The nanobody covered a helical surface of a bacterial mRNA interferase toxin of the RelE/StbE family, where exposed hydrophobic side chains lay beside both acidic and basic ones. All structures and binding outcomes described here came from computation rather than measurement.

Target sequence: MTRVDLSPIKKELYKLPSFIILKLYRWIDGVEKDGIEEMRKIPGFHDEPLKGKRSGTRSIRLNRSYRAIYSEHSENDLEIICIEEVNKHEY

Starting nanobody: EVQLVESGGGLVQAGGSLGLSCSASGLTSNYYAMGWYRQAPGKQREFVARIIVRDLIKYADTVKGRFTISRDNAKNTVYLQMNSLKPEDTAVYYCSSVNDNDNQYWGQGTLVTVSS

Predicted starting complex, target first:
């Protein structure tokens, strides 16, 4: 059973553009339904591990400007996918 | 082609209530937000309320506690229940929709007039 935990970003969700929130929830629904391993097969999300300081986490692309960073946890046969951040690429 | 059709506008006395609805057709995804904006004569269009997946809802501060947004996903219809109406709520109310590719659509608007 896979659950997605949004607690780290819950206060910031309403600040994101509506289409980004929609894209994130489409990914979340897929993870909770099909599992993280199936969602990693979807090329459009560009799911990749992070290195260095963020080793142990992964990122997905919500669009060209926005990424979500997540970590994975297991507890009593429950897989928990924790959304740690949603970042906009600034210039 | 996505089309949004508002209904329910009309004349109501201050303190009264009015319900608006907006039907969407031509949507190609279940991942869309719907909401309401309004424009009073001589003013800029302003946000009123929106509803997103899993019923994530946001209201403008000026309508919190008085207005309630809801939707029927089976009908692709969004509703705005407006209670405790004030003359300042007089405006053309526009339905809006945005999908997960940032495509935005607008209805033609429905006039709400609140008399004192």
């Amino acid at each position: 059973m896979t659950r997605v935990d949004l607690s780290p970003i819950k206060k910031e969700l309403y600040k994101l553009p509506s289409f980004i929130i929609l894209k994130l929830y489409r990914w979340i629904d897929g993870v909770e339904k099909d599992g993280i391993e199936e969602m990693r097969k979807i090329p459009g999300f560009h799911d990749e591990p992070l290195k260095g300081k963020r080793s142990g986490t992964r990122s997905i692309r919500l669009n060209r400007s926005y990424r979500a960073i997540y970590s994975e946890h297991s507890e009593n046969d429950l897989e928990i996918i924790c959304i740690e951040e949603v970042n906009k690429h600034e210039y | 082609e996505v089309q949004l059709v508002e209904s329910g506008g009309g004349l109501v006395q201050a303190g009264g209530s009015l319900g608006l609805s907006c039907s969407a057709s031509g949507l190609t995804s279940n991942y869309y937000a719907m909401g309401w904006y309004r424009q009073a004569p001589g003013k800029q269009r302003e946000f009123v309320a929106r509803i997103i997946v899993r019923d994530l809802i946001k209201y403008a501060d000026t309508v919190k506690g008085r207005f309630t947004i809801s939707r029927d996903n089976a009908k692709n219809t969004v509703y705005l229940q407006m209670n405790s109406l004030k003359p300042e709520d007089t405006a053309v109310y526009y339905c809006s929709s945005v999908n997960d590719n940032d495509n935005q659509y607008w209805g033609q608007g429905t006039l709400v007039t609140v008399s004192s």

In the starting model, Y31 of the binder's CDR1 lay against target L22, Y25, R26 and D29, hydrogen bonding to the last. In CDR2, R50 hydrogen bonded to target S18, while I52 and V53 together covered target S18, I21, L22 and Y25. Binder R54 rested on target Y25 and formed salt bridges with target D29 and E32. In CDR3, D100 lay against target L22 and K23 and paired with target R26, and D102 met target F19.

Each design added mutations to the best binder so far, the incumbent.

## Design 1: I57→T

I57→T in CDR2 made predicted binding much weaker. The isoleucine had no consistent contact with the target, yet the mutant could not be placed reliably. The contacts did not explain this loss.

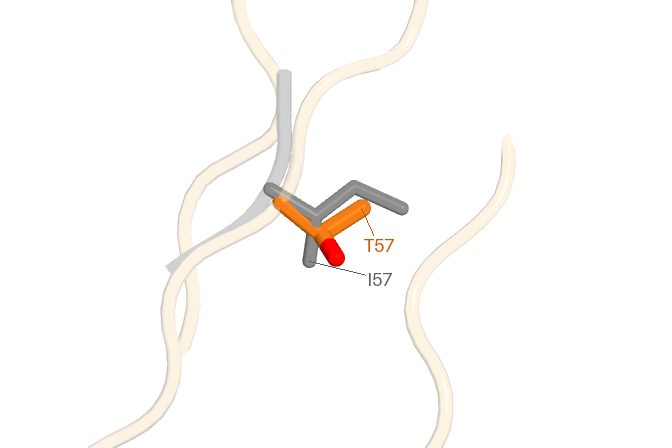
I57→T overlaid on the earlier pose, with the old side chain gray and the new one orange; target residues, blue in close-ups, are too distant to appear. The close-ups each come from a single predicted structure, whose polar contacts are dashed; the text follows the consensus of the predictions, so the two can differ.

## Design 2: Y31→I/Y32→V

Y31→I/Y32→V in CDR1 was computed to be strongly unfavorable, and its binding mode was uncertain. Isoleucine could supply neither the ring that Y31 laid across the helix nor its hydrogen bond to target D29. Binder Y32 had only grazed target L22, but either mutation could have done the damage.

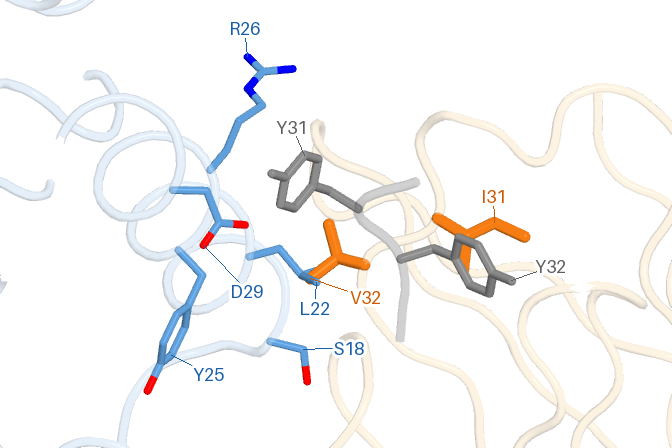
Y31→I/Y32→V overlaid on the earlier pose, with target S18, L22, Y25, R26 and D29.

## Design 3: N101→D/D102→S

With N101→D/D102→S in CDR3, predicted binding was stronger, and this design became the incumbent. Whereas N101 had scarcely reached target K23, D101 formed a salt bridge with it, and S102 kept the contact with target F19. Moving the negative charge from beside an aromatic ring to beside a lysine plausibly helped, although the two mutations were not separated.

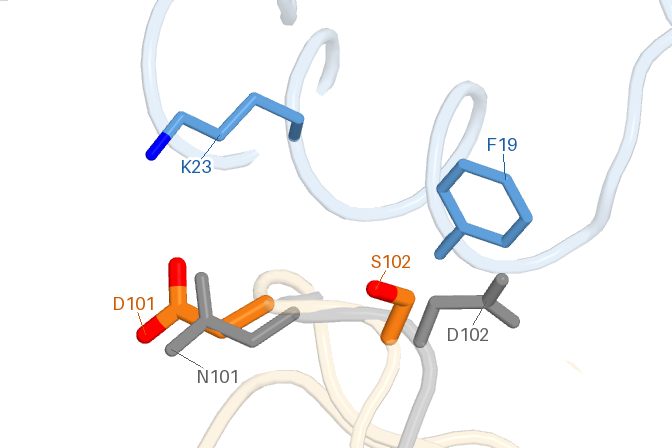
N101→D/D102→S beside target F19 and K23.

## Design 4: S102→A

S102→A was computed to be favorable and was carried forward. Alanine rested on target F19 as serine had, and binder D100 gained a salt bridge with target K23. A methyl group may have suited the ring better than a hydroxyl, or it may have settled the loop closer to the lysine.

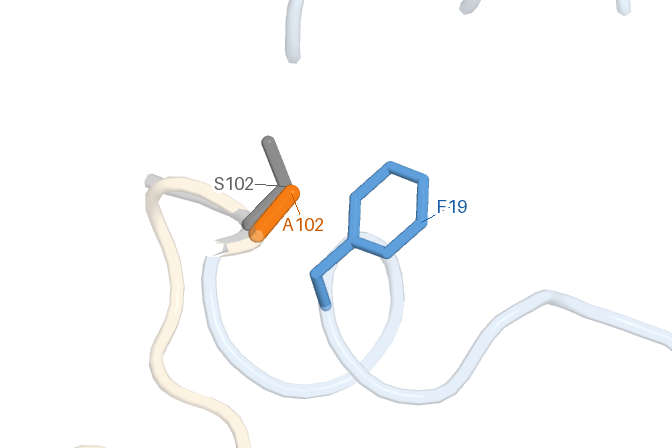
S102→A beside target F19.

## Design 5: M34→L/A102→D

Predicted binding was far weaker after M34→L/A102→D, and no dependable complex emerged. The aspartate replaced the methyl against target F19 with a charge. Binder M34 made no steady target contact, but this position usually points into the domain core, so leucine may have disturbed the support for CDR1.

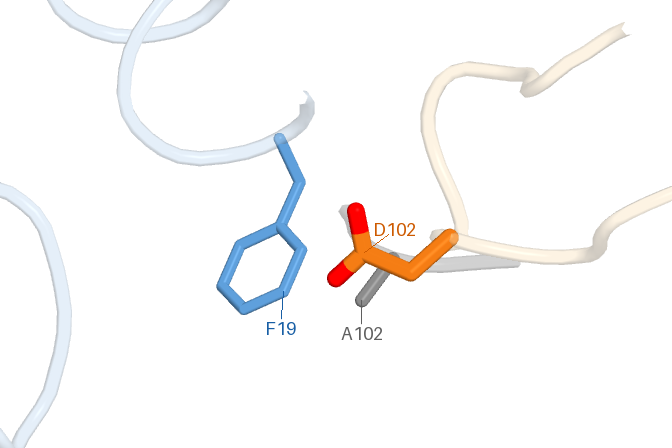
The A102→D mutation of this pair, with target F19.

## Design 6: I57→T/A102→D

I57→T/A102→D was computed to be highly unfavorable. In the incumbent, I57 brushed target Y14 and A102 lay on target F19, whereas the mutant had no well-defined position. Since threonine alone had been very damaging in design 1, the aspartate need not have been responsible.

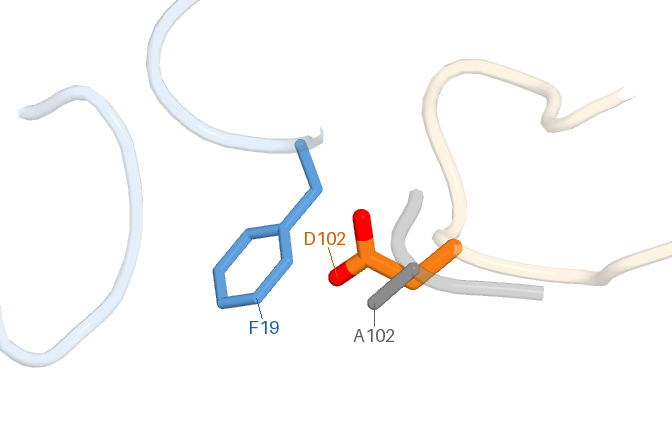
The A102→D mutation next to target F19.

## Design 7: Y31→L/I52→L

Y31→L/I52→L left predicted binding much weaker. L31 retained target R26 but lost target L22 and D29, including the hydrogen bond. L52 kept target S18 and I21 but also lost L22, and binder D100 no longer paired with target K23. Both replacements were hydrophobic, which suggested that shape and hydrogen bonding mattered around L22 as well.

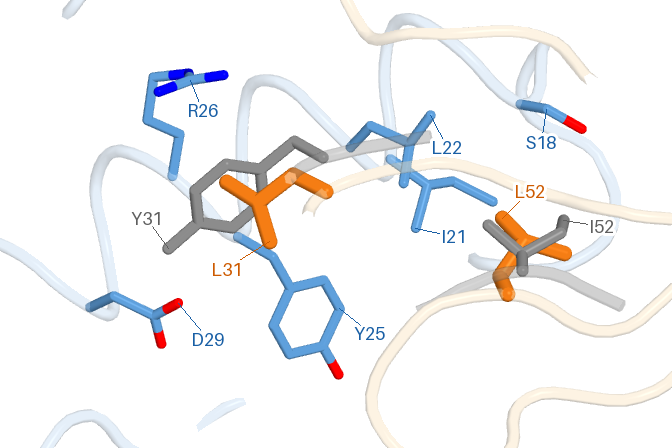
Y31→L/I52→L with target S18, I21, L22, Y25, R26 and D29.

## Design 8: S29→N/Y31→R

The CDR1 pair S29→N/Y31→R was computed to be very unfavorable. Asparagine lost the hydrogen bond that binder S29 made to target R26 in the incumbent. R31 gave up target L22 and D29 and brought a positive charge close to that same arginine, probably causing repulsion. Elsewhere, binder V53 left target L22, and both CDR3 salt bridges to target K23 disappeared.

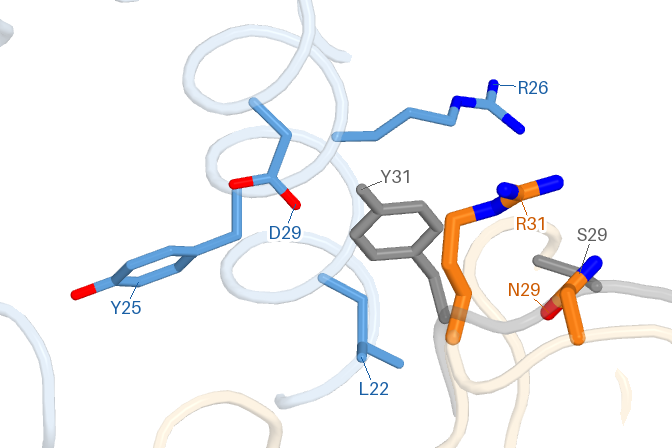
S29→N/Y31→R with target L22, Y25, R26 and D29.

## Design 9: Y32→R/D100→F

For Y32→R/D100→F, predicted binding was far weaker, with no trustworthy pose. Binder D100 had bridged target K23 and R26, which phenylalanine could not do. Arginine also added positive charge near this basic patch, so both mutations may have eroded the charge complementarity.

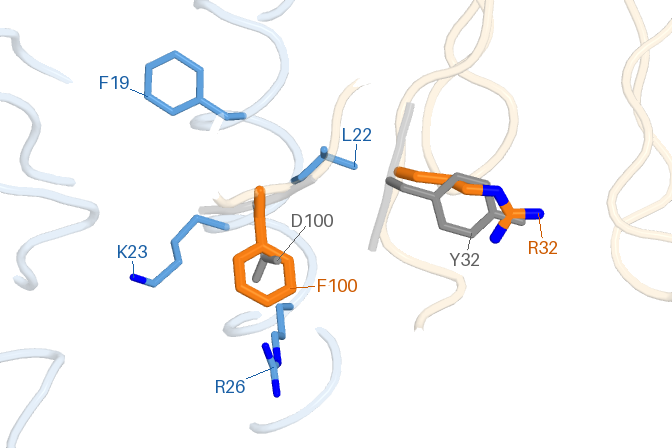
Y32→R/D100→F with target F19, L22, K23 and R26.

## Design 10: Y32→N/I52→L

Y32→N/I52→L left predicted binding about the same, and the incumbent stayed. N32 skimmed target L22 as tyrosine had, while L52 preserved the contacts with target S18, I21 and L22. Leucine could therefore fit at position 52, pointing to Y31→L as the likelier problem in design 7.

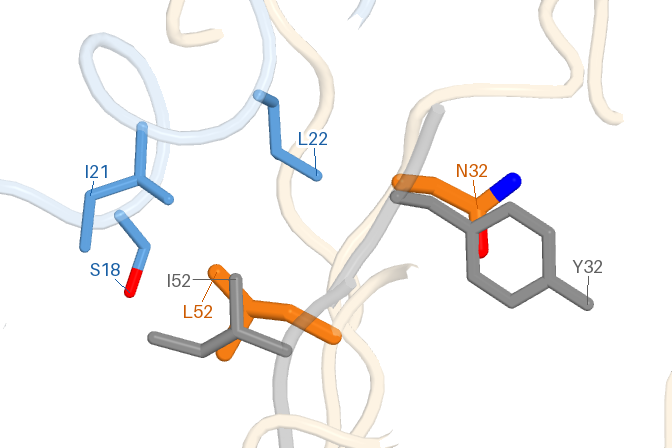
Y32→N/I52→L with target S18, I21 and L22.

## Design 11: I52→T

I52→T alone was computed to be strongly unfavorable. Isoleucine had covered target S18, I21 and L22, and without it the binder's placement became uncertain. Threonine kept the branched shape but was probably too small and polar for this largely aliphatic patch, which had accepted leucine.

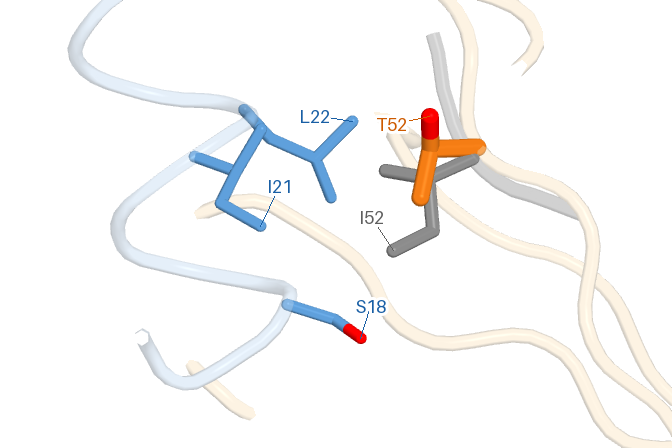
I52→T overlaid on the earlier pose, with target S18, I21 and L22.

## Design 12: L56→V

Predicted binding was weaker with L56→V in CDR2. Leucine had lightly touched target Y14, I21 and Y25, and the shorter valine no longer reached Y14. Binder S29 also lost its hydrogen bond to target R26, V53 its contact with target L22, and D100 its bridge to target K23. The longer side chain may have helped seat the whole binder.

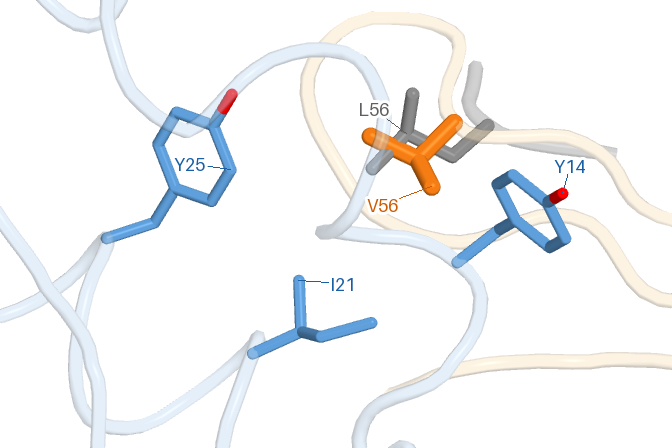
L56→V with target Y14, I21 and Y25.

## Design 13: Y31→F/A102→D

Y31→F/A102→D was computed to be unfavorable. F31 stayed against target R26 and D29, but traded target L22 for Y25 and lacked the hydrogen bond. D102 remained on target F19, while salt bridges from binder R54 to target D29 and from binder D100 to target K23 were lost. This was a milder setback than the other designs replacing Y31, consistent with the ring doing part of the work.

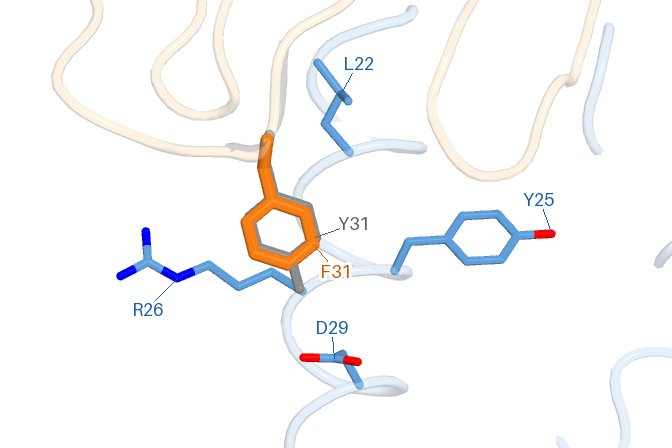
The Y31→F mutation with target L22, Y25, R26 and D29.

## Design 14: Y32→I

Y32→I made predicted binding much weaker and left the pose unresolved. The tyrosine's marginal contact with target L22 did not account for this. Because asparagine had been tolerated, and valine had appeared in another large loss, a beta-branched side chain may have distorted CDR1.

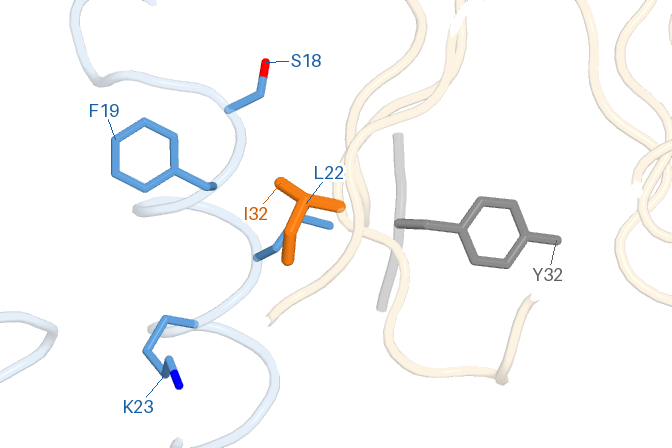
Y32→I overlaid on the earlier pose, with target S18, F19, L22 and K23.

## Design 15: I52→T/D100→E

I52→T/D100→E was computed to be highly unfavorable, yielding no reliable complex. Glutamate kept the charge that had paired with target K23 and R26, on a longer side chain. Its effect could not be judged, because threonine at position 52 had already caused a large loss alone.

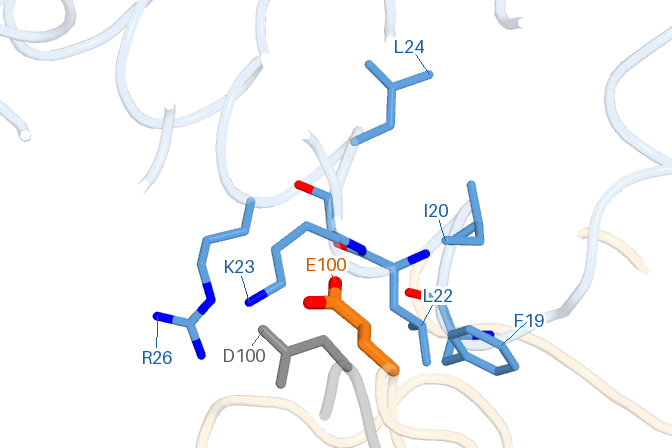
The D100→E mutation overlaid on the earlier pose, with target residues including F19, L22, K23 and R26.

## Design 16: Y32→N/I57→H

Y32→N/I57→H gave stronger predicted binding and became the incumbent. Like their predecessors, N32 only grazed target L22 and H57 only grazed target Y14. However, binder L56 now packed against target L13, while V53 released target L22, suggesting a small shift of CDR2. Neither mutation was tested alone, so the gain belonged to the pair.

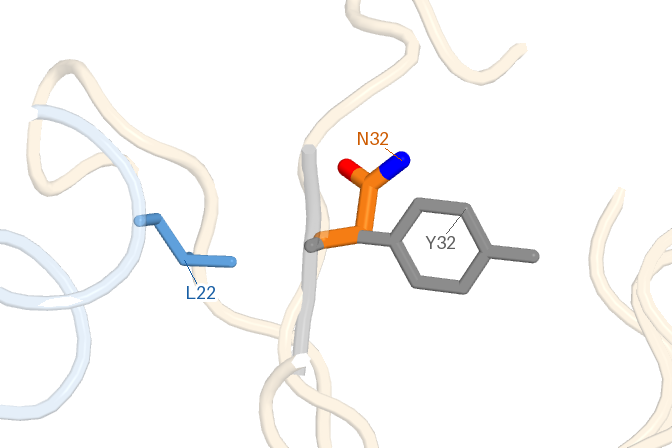
The Y32→N mutation beside target L22.

## Design 17: A102→D

With A102→D alone, predicted binding was essentially unchanged, and alanine was retained. Both side chains lay against target F19. This tolerance suggested that the losses in designs 5, 6 and 13 came mainly from the accompanying mutations, although the incumbent had since changed.

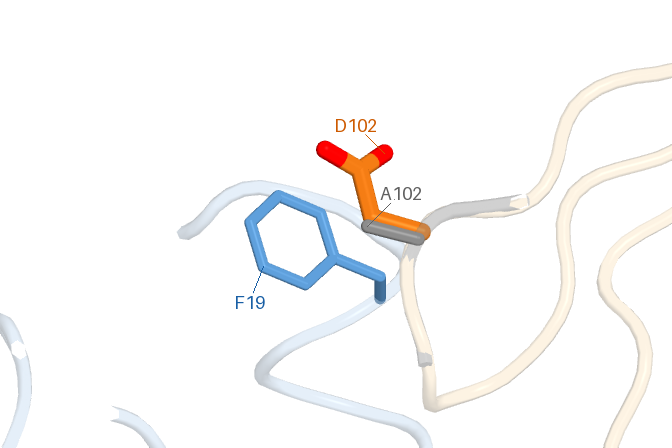
A102→D beside target F19.

## Design 18: I52→G/R54→Y

I52→G/R54→Y was computed to be very unfavorable, and the binder could not be positioned with confidence. Glycine removed the side chain covering target S18, I21 and L22, while tyrosine could not reproduce the salt bridge from binder R54 to target D29. Either loss might have sufficed.

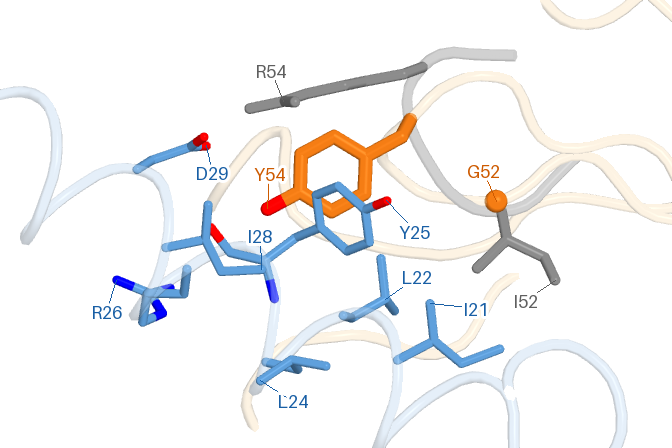
I52→G/R54→Y overlaid on the earlier pose, with target residues including I21, L22, Y25 and D29.

## The final design

Design 16 was the best overall, with predicted binding far stronger than at the start. Relative to the starting nanobody, it carried Y32→N/I57→H/N101→D/D102→A.

Final sequence: EVQLVESGGGLVQAGGSLGLSCSASGLTSNYNAMGWYRQAPGKQREFVARIIVRDLHKYADTVKGRFTISRDNAKNTVYLQMNSLKPEDTAVYYCSSVNDDANQYWGQGTLVTVSS

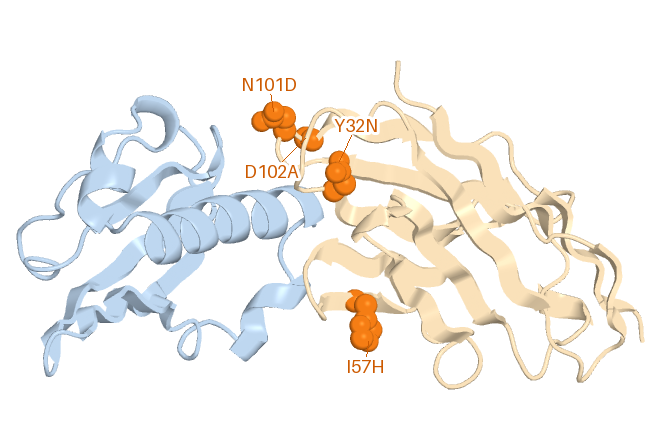
The final complex, with the target pale blue, the binder pale orange and the side chains that differ from the start as orange spheres.

The predictions favored a binder that covered the hydrophobic patch around target L22 and matched the charges beside it. That meant tyrosine at binder position 31, hydrogen bonded to target D29, isoleucine or leucine at 52, and leucine rather than valine at 56. The best model paired binder D100 and D101 with the basic patch of target K23 and R26, and kept binder S29 on target R26 and binder R54 on target D29. At binder position 102, facing target F19, alanine was preferred to serine, though aspartate was tolerated. At the rim, binder N32 and H57 were favored together.

The predictions argued against threonine at binder positions 52 or 57 and isoleucine at 32. Less directly, from paired mutations, they also disfavored aliphatic or positive side chains at 31, leucine at 34, and removing the acid at 100.